Interviewer: The target is 2-phospho-L-lactate guanylyltransferase from Sphingomonas: MRWTAVVPLKQTDAVKSRLGGVLPVGARTDLVESMVRHVLGVLRSVPQVGRIVLLTTYRPPWWDGDWADDGEASLNDALATWRASHGKGAIVVVHGDLPYVSNLDVQALLDAATQAGAAMATDTHGTGTNALAIADERPFTFQFGPGSRKAHAAAGQLICLDRPGLARDIDTPGDLAALIEAEVYSM

The starting minibinder is: MFLLRYFLRTHSPRSLKALLAAYLAFRSKEARRSGSSSARRRLRRKRPKVARFMASFEELFRR

Predicted structure:
């Protein structure tokens, strides 16, 4: 099965606003870019992924793959518009702020979706959605945001995975501190 | 390979400096709540690899 992966990227001053008290805009932008480039690199290493689309307002100069204009719309609206126009076949949406994600994490998500028709990965709190895979052309309403695990589960028959590499996103100063520690430890 | 190596490879010491300052500020708050007088001393004891990384970076990009 050939999956199309869609990675949203926000290129605004509001990016990671909960870090705004501790990081200036330039550093927040660089952090987000480093994380999204990690996620894109992991996706390029997943054999089941045949196409990767960066969904964002304008193509970053460092990205040579497929790009789709999000129209400065909300994430959910941009995904709905993109899928209606381009999303034939299996799609997986993966957030760009998953610095711990591995090839095996993504493969596990895609395998679950192949078996069940659809699958999602929740966050460390068990309340959000960090990745969502739809193996077929079913109608689906994207409802990313607070409480999205429950909203997505109610929208259809799908499996929810709890994998640390998909669950661990970066949102707060504590998340950032843990990431820095993990990076130094791995050196 | 990821965050820190990305910043080092892109030659963006300003952003890495900001990240490490944010890190130390976060751990300084934690130290003060626990009654510790020095975040740097606690950091060297509890997370020596991070402390060494910060010291090496500070020396390399001093001023």
């Amino acid at each position: 099965m050939r999956w199309t992966a869609v990675v949203p990227l926000k290129q605004t001053d509001a990016v990671k606003s909960r870090l705004g008290g501790v990081l200036p805009v330039g550093a927040r932008t660089d952090l987000v870019e480093s994380m999204v480039r990690h996620v894109l690199g992991v996706l390029r290493s997943v054999p089941q992924v045949g196409r990767i689309v960066l969904l964002t307002t304008y193509r970053p100069p460092w990205w040579d793959g497929d790009w789709a204009d999000d129209g400065e719309a909300s994430l959910n609206d941009a995904l709905a518009t993109w899928r209606a126009s381009h999303g034939k076949g299996a799609i997986v949406v993966v957030h760009g702020d998953l610095p711990y994600v591995s090839n095996l994490d993504v493969q596990a998500l895609l395998d679950a979706a192949t078996q069940a028709g659809a699958a999602m990965a929740t966050d460390t709190h068990g309340t959000g959605t960090n990745a969502l895979a739809i193996a077929d052309e079913r109608p689906f309403t994207f409802q990313f945001g607070p409480g999205s695990r429950k909203a997505h589960a109610a929208a259809g028959q799908l499996i929810c995975l709890d994998r640390p590499g998909l669950a661990r996103d970066i949102d707060t100063p504590g998340d950032l501190a843990a990431l820095i520690e993990a990076e130094v430890y791995s050196m | 390979m990821f965050l820190l190596r990305y910043f080092l490879r892109t030659h963006s010491p300003r952003s890495l400096k900001a990240l490490l300052a944010a890190y130390l500020a976060f751990r300084s708050k934690e130290a003060r709540r626990s009654g510790s007088s020095s975040a740097r001393r606690r950091l060297r004891r509890k997370r020596p690899k991070v402390a060494r990384f910060m010291a090496s970076f500070e020396e390399l990009f001093r001023r």

How does it sit?

Designer: Binder helix 1 lies along target D30 to R37 and reaches E183. Helix 2 covers target V22 to D30 and P173 to E181, while helix 3 meets E181 to M187. All structures and binding effects here are predictions from computer models, not measurements. This design is our first reference.

Interviewer: Take binder mutations Y to W at position 6, L to D at 19, F to A at 26 and V to I at 50.

Designer: Predicted binding is greatly reduced, and no reliable pose emerges. In the reference, L19 and F26 cover nonpolar target residues, including L176 and P173. Adding charge and removing a ring probably suit that surface poorly.

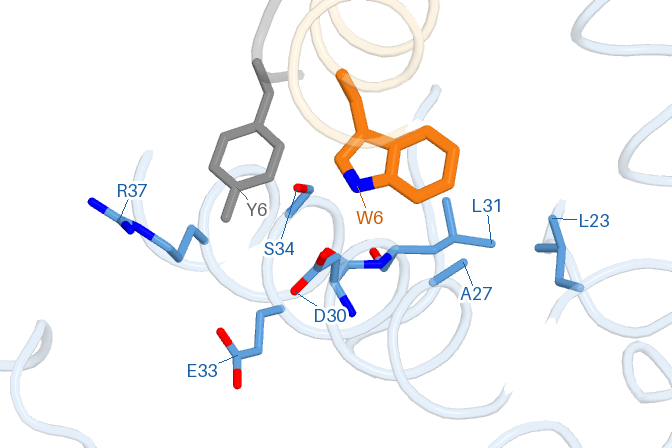
Y to W at position 6 near target E33, S34 and R37, with the old side chain gray, the new orange and target residues blue. Here and below, any dashes link polar atoms that lie close in one sampled model; the description keeps to bonds found in a majority of the models.

Interviewer: What about F to L at position 2, F to H at 7, A to I at 22 and Y to F at 23?

Designer: Predicted affinity is far lower, with the placement uncertain. Binder A22 sits against target V22 and L23, where isoleucine might be crowded, but no mutation is isolated.

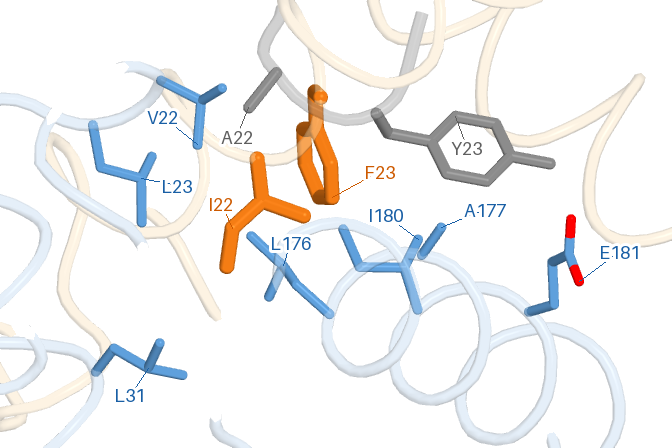
Y to F at position 23 and A to I at 22, overlaid on the earlier pose, near target V22, L23 and I180.

Interviewer: R to H at position 9, Y to F at 23 and K to R at 49?

Designer: These are predicted to destabilize the complex severely, leaving no dependable pose. Binder Y23's hydrogen bond to target E181 becomes impossible, though that needn't be the cause.

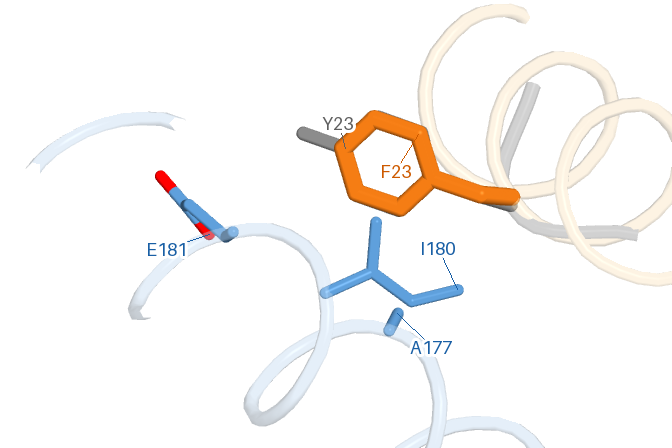
Y to F at position 23 beside target A177, I180 and E181.

Interviewer: F to H at position 2, L to Y at 3, S to H at 12 and Y to K at 23?

Designer: Expected affinity drops sharply, and the pose is unresolved. Binder L3 normally nestles against target L31 and L179, which may not accommodate a larger, more polar tyrosine.

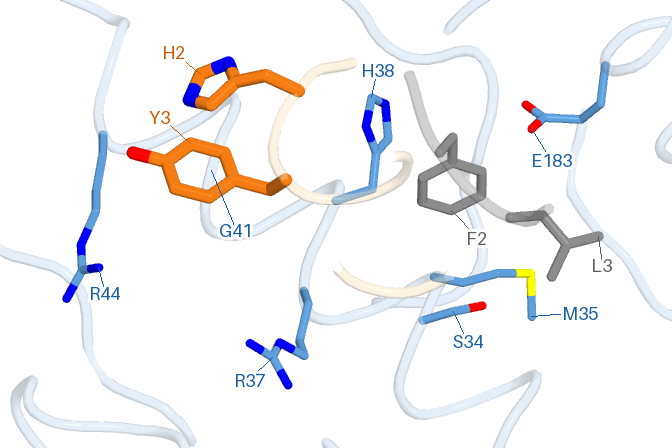
L to Y at position 3 and F to H at 2, overlaid on the earlier pose, near target S34, H38 and E183.

Interviewer: Y to F at position 23, K to H at 46 and F to T at 53?

Designer: Predicted binding is greatly improved, and this variant becomes the reference. F23 still covers target A177, I180 and E181 without the hydrogen bond. In helix 3, H46 touches target E181 and hydrogen-bonds to Y185, whereas lysine had no lasting contact. T53 keeps target M187 but releases V184. Since F23 also appears in losing variants, H46 is a plausible, unproven contributor.

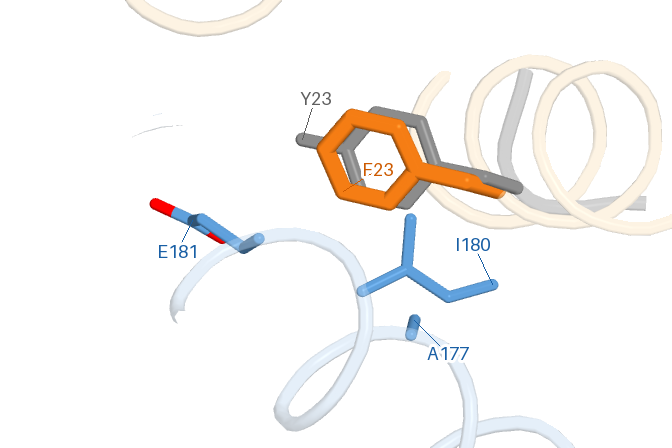
Y to F at position 23 against target A177, I180 and E181.

Interviewer: M to K at position 1, L to P at 3, A to S at 22 and F to Y at 57?

Designer: This is predicted to weaken binding substantially. K1 leaves target M187, and P3 loses L179 and E183, outweighing, it seems, Y57's new hydrogen bond to E183. Proline lacks a backbone NH and may disturb helix 1.

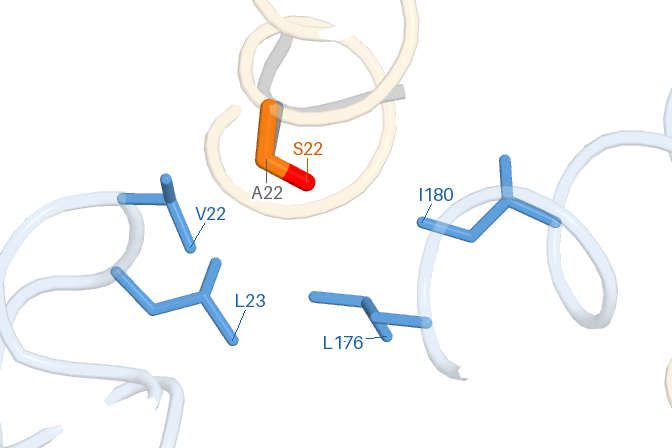
A to S at position 22 near target V22 and L23.

Interviewer: F to V at position 2, L to I at 4, S to D at 12 and R to K at 45?

Designer: Predicted affinity is much lower. Binder F2 spans target S34, M35, H38 and P99, but valine's side chain reaches only H38, suggesting it is too small. I4 preserves leucine's contacts.

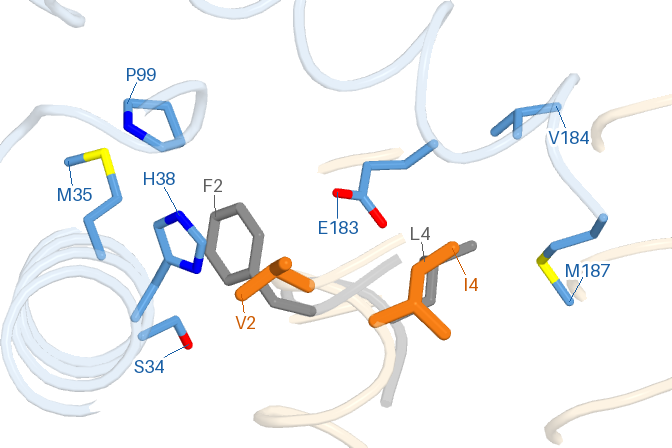
F to V at position 2 and L to I at 4 near target H38, E183 and M187.

Interviewer: F to Y at position 7, F to Q at 23 and K to R at 49?

Designer: The variant is expected to reduce affinity considerably. Y7 loses target D30. Q23 hydrogen-bonds to target E181, but perhaps covers A177 and I180 less well than a ring.

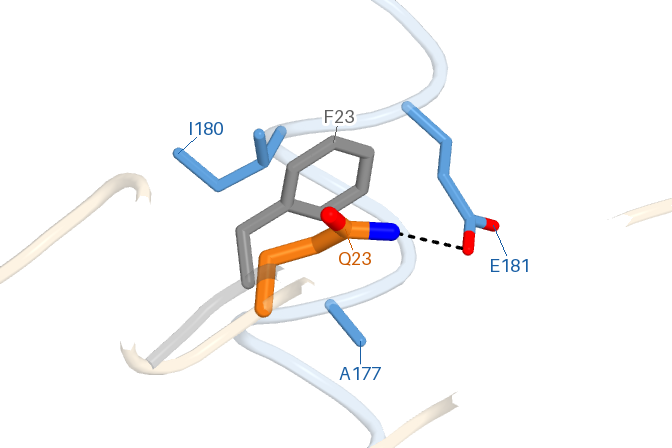
F to Q at position 23 beside target A177, I180 and E181.

Interviewer: F to Y at position 2, S to Y at 15, R to E at 27 and F to I at 57?

Designer: Predicted binding falls steeply, without a trustworthy pose. In helix 2, S15 hydrogen-bonds to target D30 and R27 forms a salt bridge with E181. Tyrosine could crowd the former site, and glutamate would likely repel the latter.

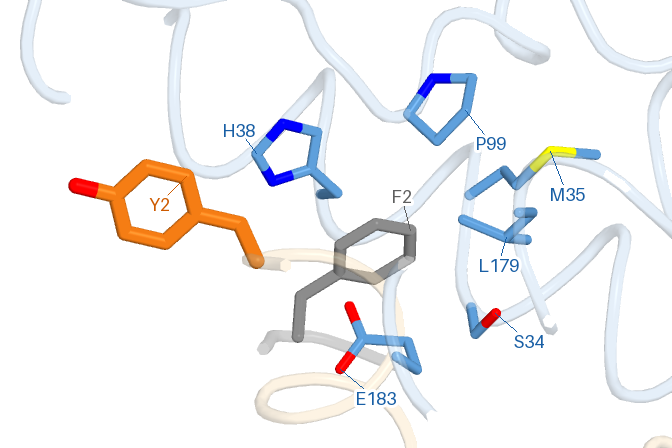
F to Y at position 2 near target M35, H38 and P99.

Interviewer: L to A at position 3, F to Q at 7 and F to M at 26?

Designer: The modelled complex is strongly destabilized. A3 loses target L179 and only grazes E183, while Q7 shifts from D30 to S34. M26 adds target V22 and L176, apparently without compensating for helix 1's losses.

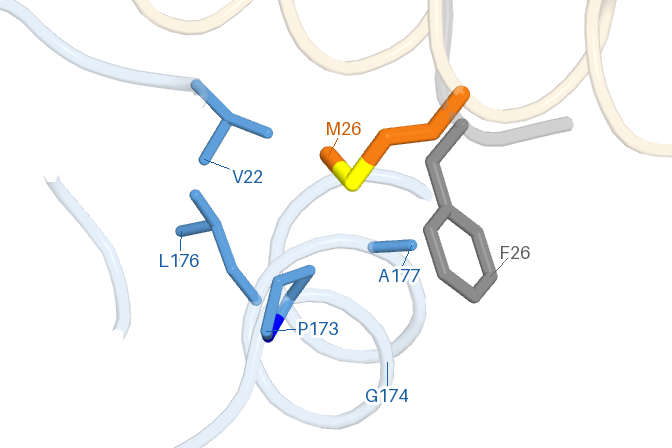
F to M at position 26 among target V22, P173, L176 and A177.

Interviewer: L to M at position 3, F to E at 7 and H to L at 46?

Designer: Computed affinity is far lower. M3 moves from target L179 and E183 to M35, H38 and P99. E7 leaves target D30, possibly through charge repulsion, and L46 cannot hydrogen-bond to Y185 through its side chain.

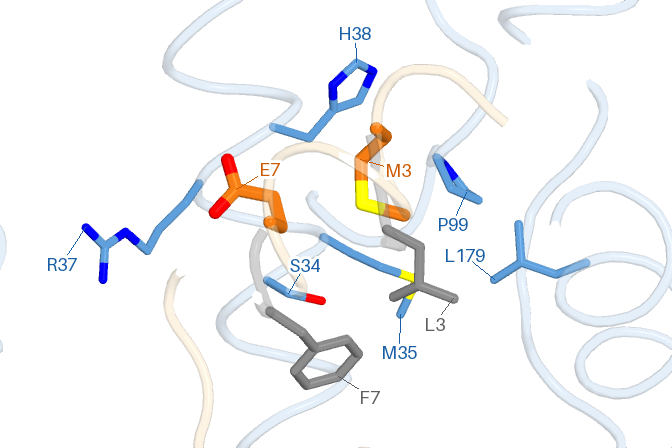
L to M at position 3 and F to E at 7 near target S34, M35 and H38, with the old binder overlaid on the new pose.

Interviewer: F to T at position 2, L to Y at 4, R to Y at 45 and K to V at 49?

Designer: A large loss of affinity is predicted. T2 gives up the ring's contacts around target M35, and Y4 loses E183 and M187. Helix 3's contacts change little, which points toward helix 1.

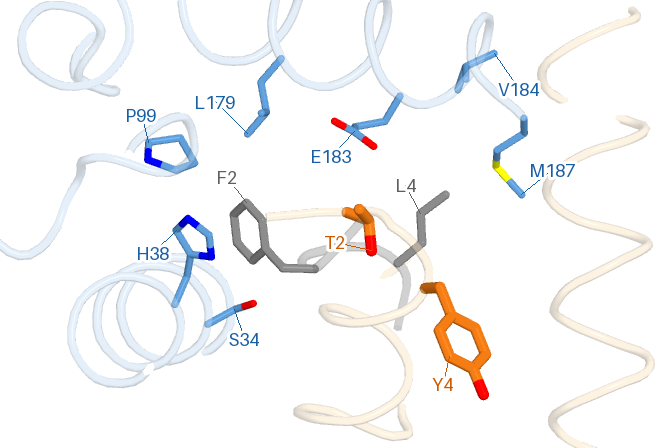
F to T at position 2 and L to Y at 4 near target H38, E183 and M187.

Interviewer: F to A at position 2, Y to I at 6, A to L at 18 and F to V at 23?

Designer: Predicted binding is much reduced. A2 merely brushes the target, and I6 loses D30, E33 and R37. Removing three aromatic rings probably sacrifices buried surface.

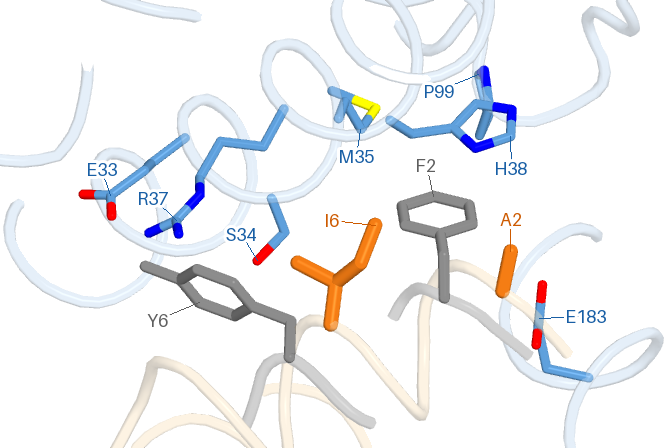
Y to I at position 6 and F to A at 2 near target S34, R37 and H38.

Interviewer: L to I at position 3, F to Q at 7 and H to Q at 46?

Designer: These are expected to reduce affinity sharply. I3 leaves target L179 for S34, M35 and P99, seemingly displacing binder F2. Q7 hydrogen-bonds to target S34, and Q46 switches its hydrogen bond from Y185 to E181.

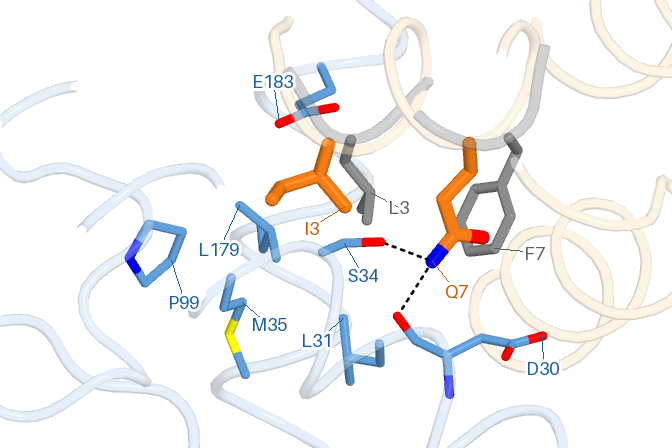
L to I at position 3 and F to Q at 7 near target S34, M35 and P99.

Interviewer: Y to F at position 6, F to V at 26 and H to D at 46?

Designer: Predicted affinity is lower, though less drastically. F6 loses target D30 and E33, and V26 loses G174. D46 still hydrogen-bonds to target Y185 but puts negative charge beside E181, a likely penalty.

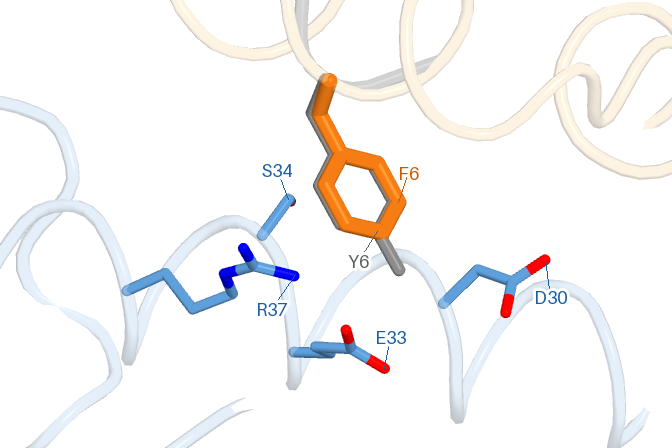
Y to F at position 6 near target D30, E33, S34 and R37.

Interviewer: M to S at position 1, Y to F at 6, R to H at 9 and A to Q at 25?

Designer: This variant is predicted to strengthen binding and becomes the reference. S1 trades target M187 for a hydrogen bond to E183. F6 gives up E33 and R37 but gains nonpolar L31. H9 hydrogen-bonds to target S34 and R37, where arginine made no stable contact, and Q25 stays clear. F6 and H9 each appeared in losing variants, so context probably matters.

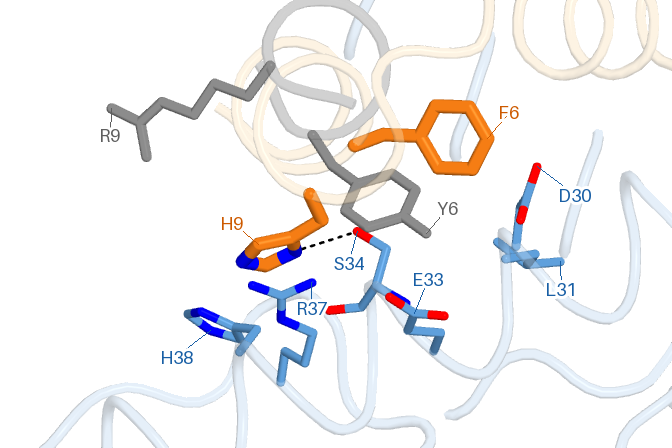
Y to F at position 6 and R to H at 9 near target L31, S34 and R37.

Interviewer: R to K at position 5, F to W at 6, R to Y at 45 and F to M at 57?

Designer: Expected affinity falls markedly. K5 retains a hydrogen bond to target H38 but loses arginine's bond to the P99 backbone. W6 and M57 keep their partners, so contacts explain little of the drop.

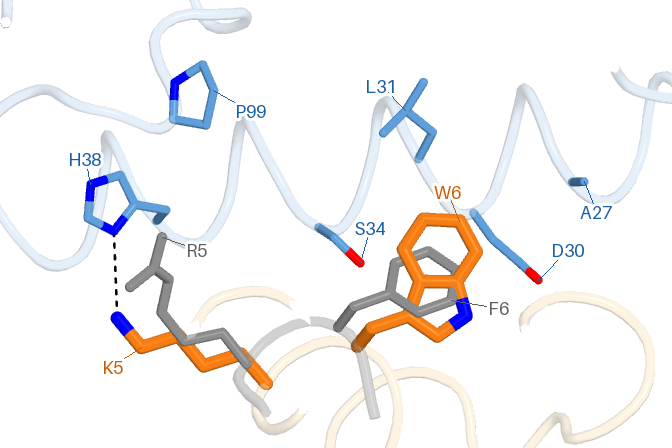
F to W at position 6 and R to K at 5 near target L31, H38 and P99.

Interviewer: A to R at position 22, F to Y at 26, R to Q at 27 and V to I at 50?

Designer: The combination is predicted to weaken binding greatly. R22 loses target L23, and neutral Q27 forfeits the E181 salt bridge, both plausible causes. Y26 keeps phenylalanine's contacts.

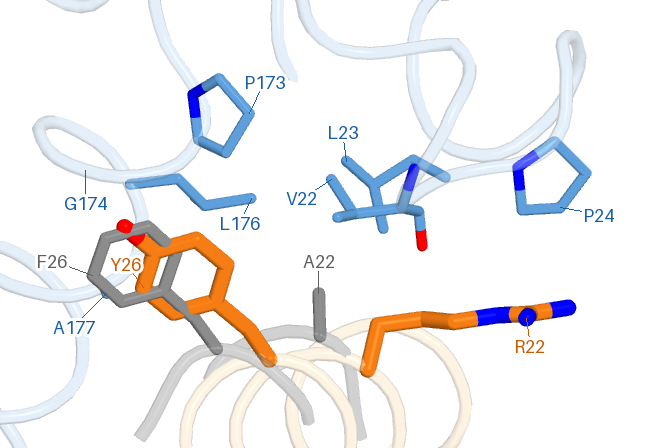
F to Y at position 26 and A to R at 22 near target V22, L23 and P173.

Interviewer: Which design is best overall?

Designer: The one carrying S1, F6, H9, F23, Q25, H46 and T53, with a confidently modelled interface and far higher predicted affinity than the start: SFLLRFFLHTHSPRSLKALLAAFLQFRSKEARRSGSSSARRRLRRHRPKVARTMASFEELFRR

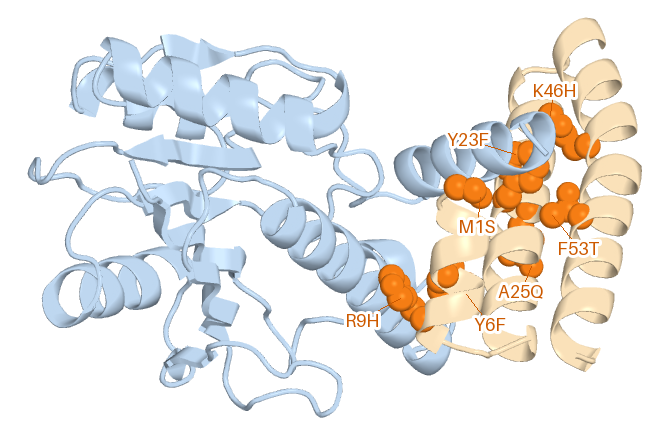
The final complex, with target pale blue, binder pale orange and side chains differing from the start as orange spheres.

Interviewer: What does this target want from a binder?

Designer: The predictions favor hydrophobic F2, L3 and F6 around target L31, L179 and E183, with backbone hydrogen bonds to E183. Helix 2 suits small A22 against target V22 and L23, and nonpolar L19, F23 and F26 over P173 to I180. Polar partners complete the interface: binder R5 with target H38 and P99, H9 with S34 and R37, S15 with D30, R27 with E181, and H46 with Y185.

Because mutations came in groups, individual preferences remain inferences. The predictions argue against shrinking binder positions 2, 3, 23 or 26, enlarging 15 or 22, charging the nonpolar contacts, and placing acids near target D30 or E181.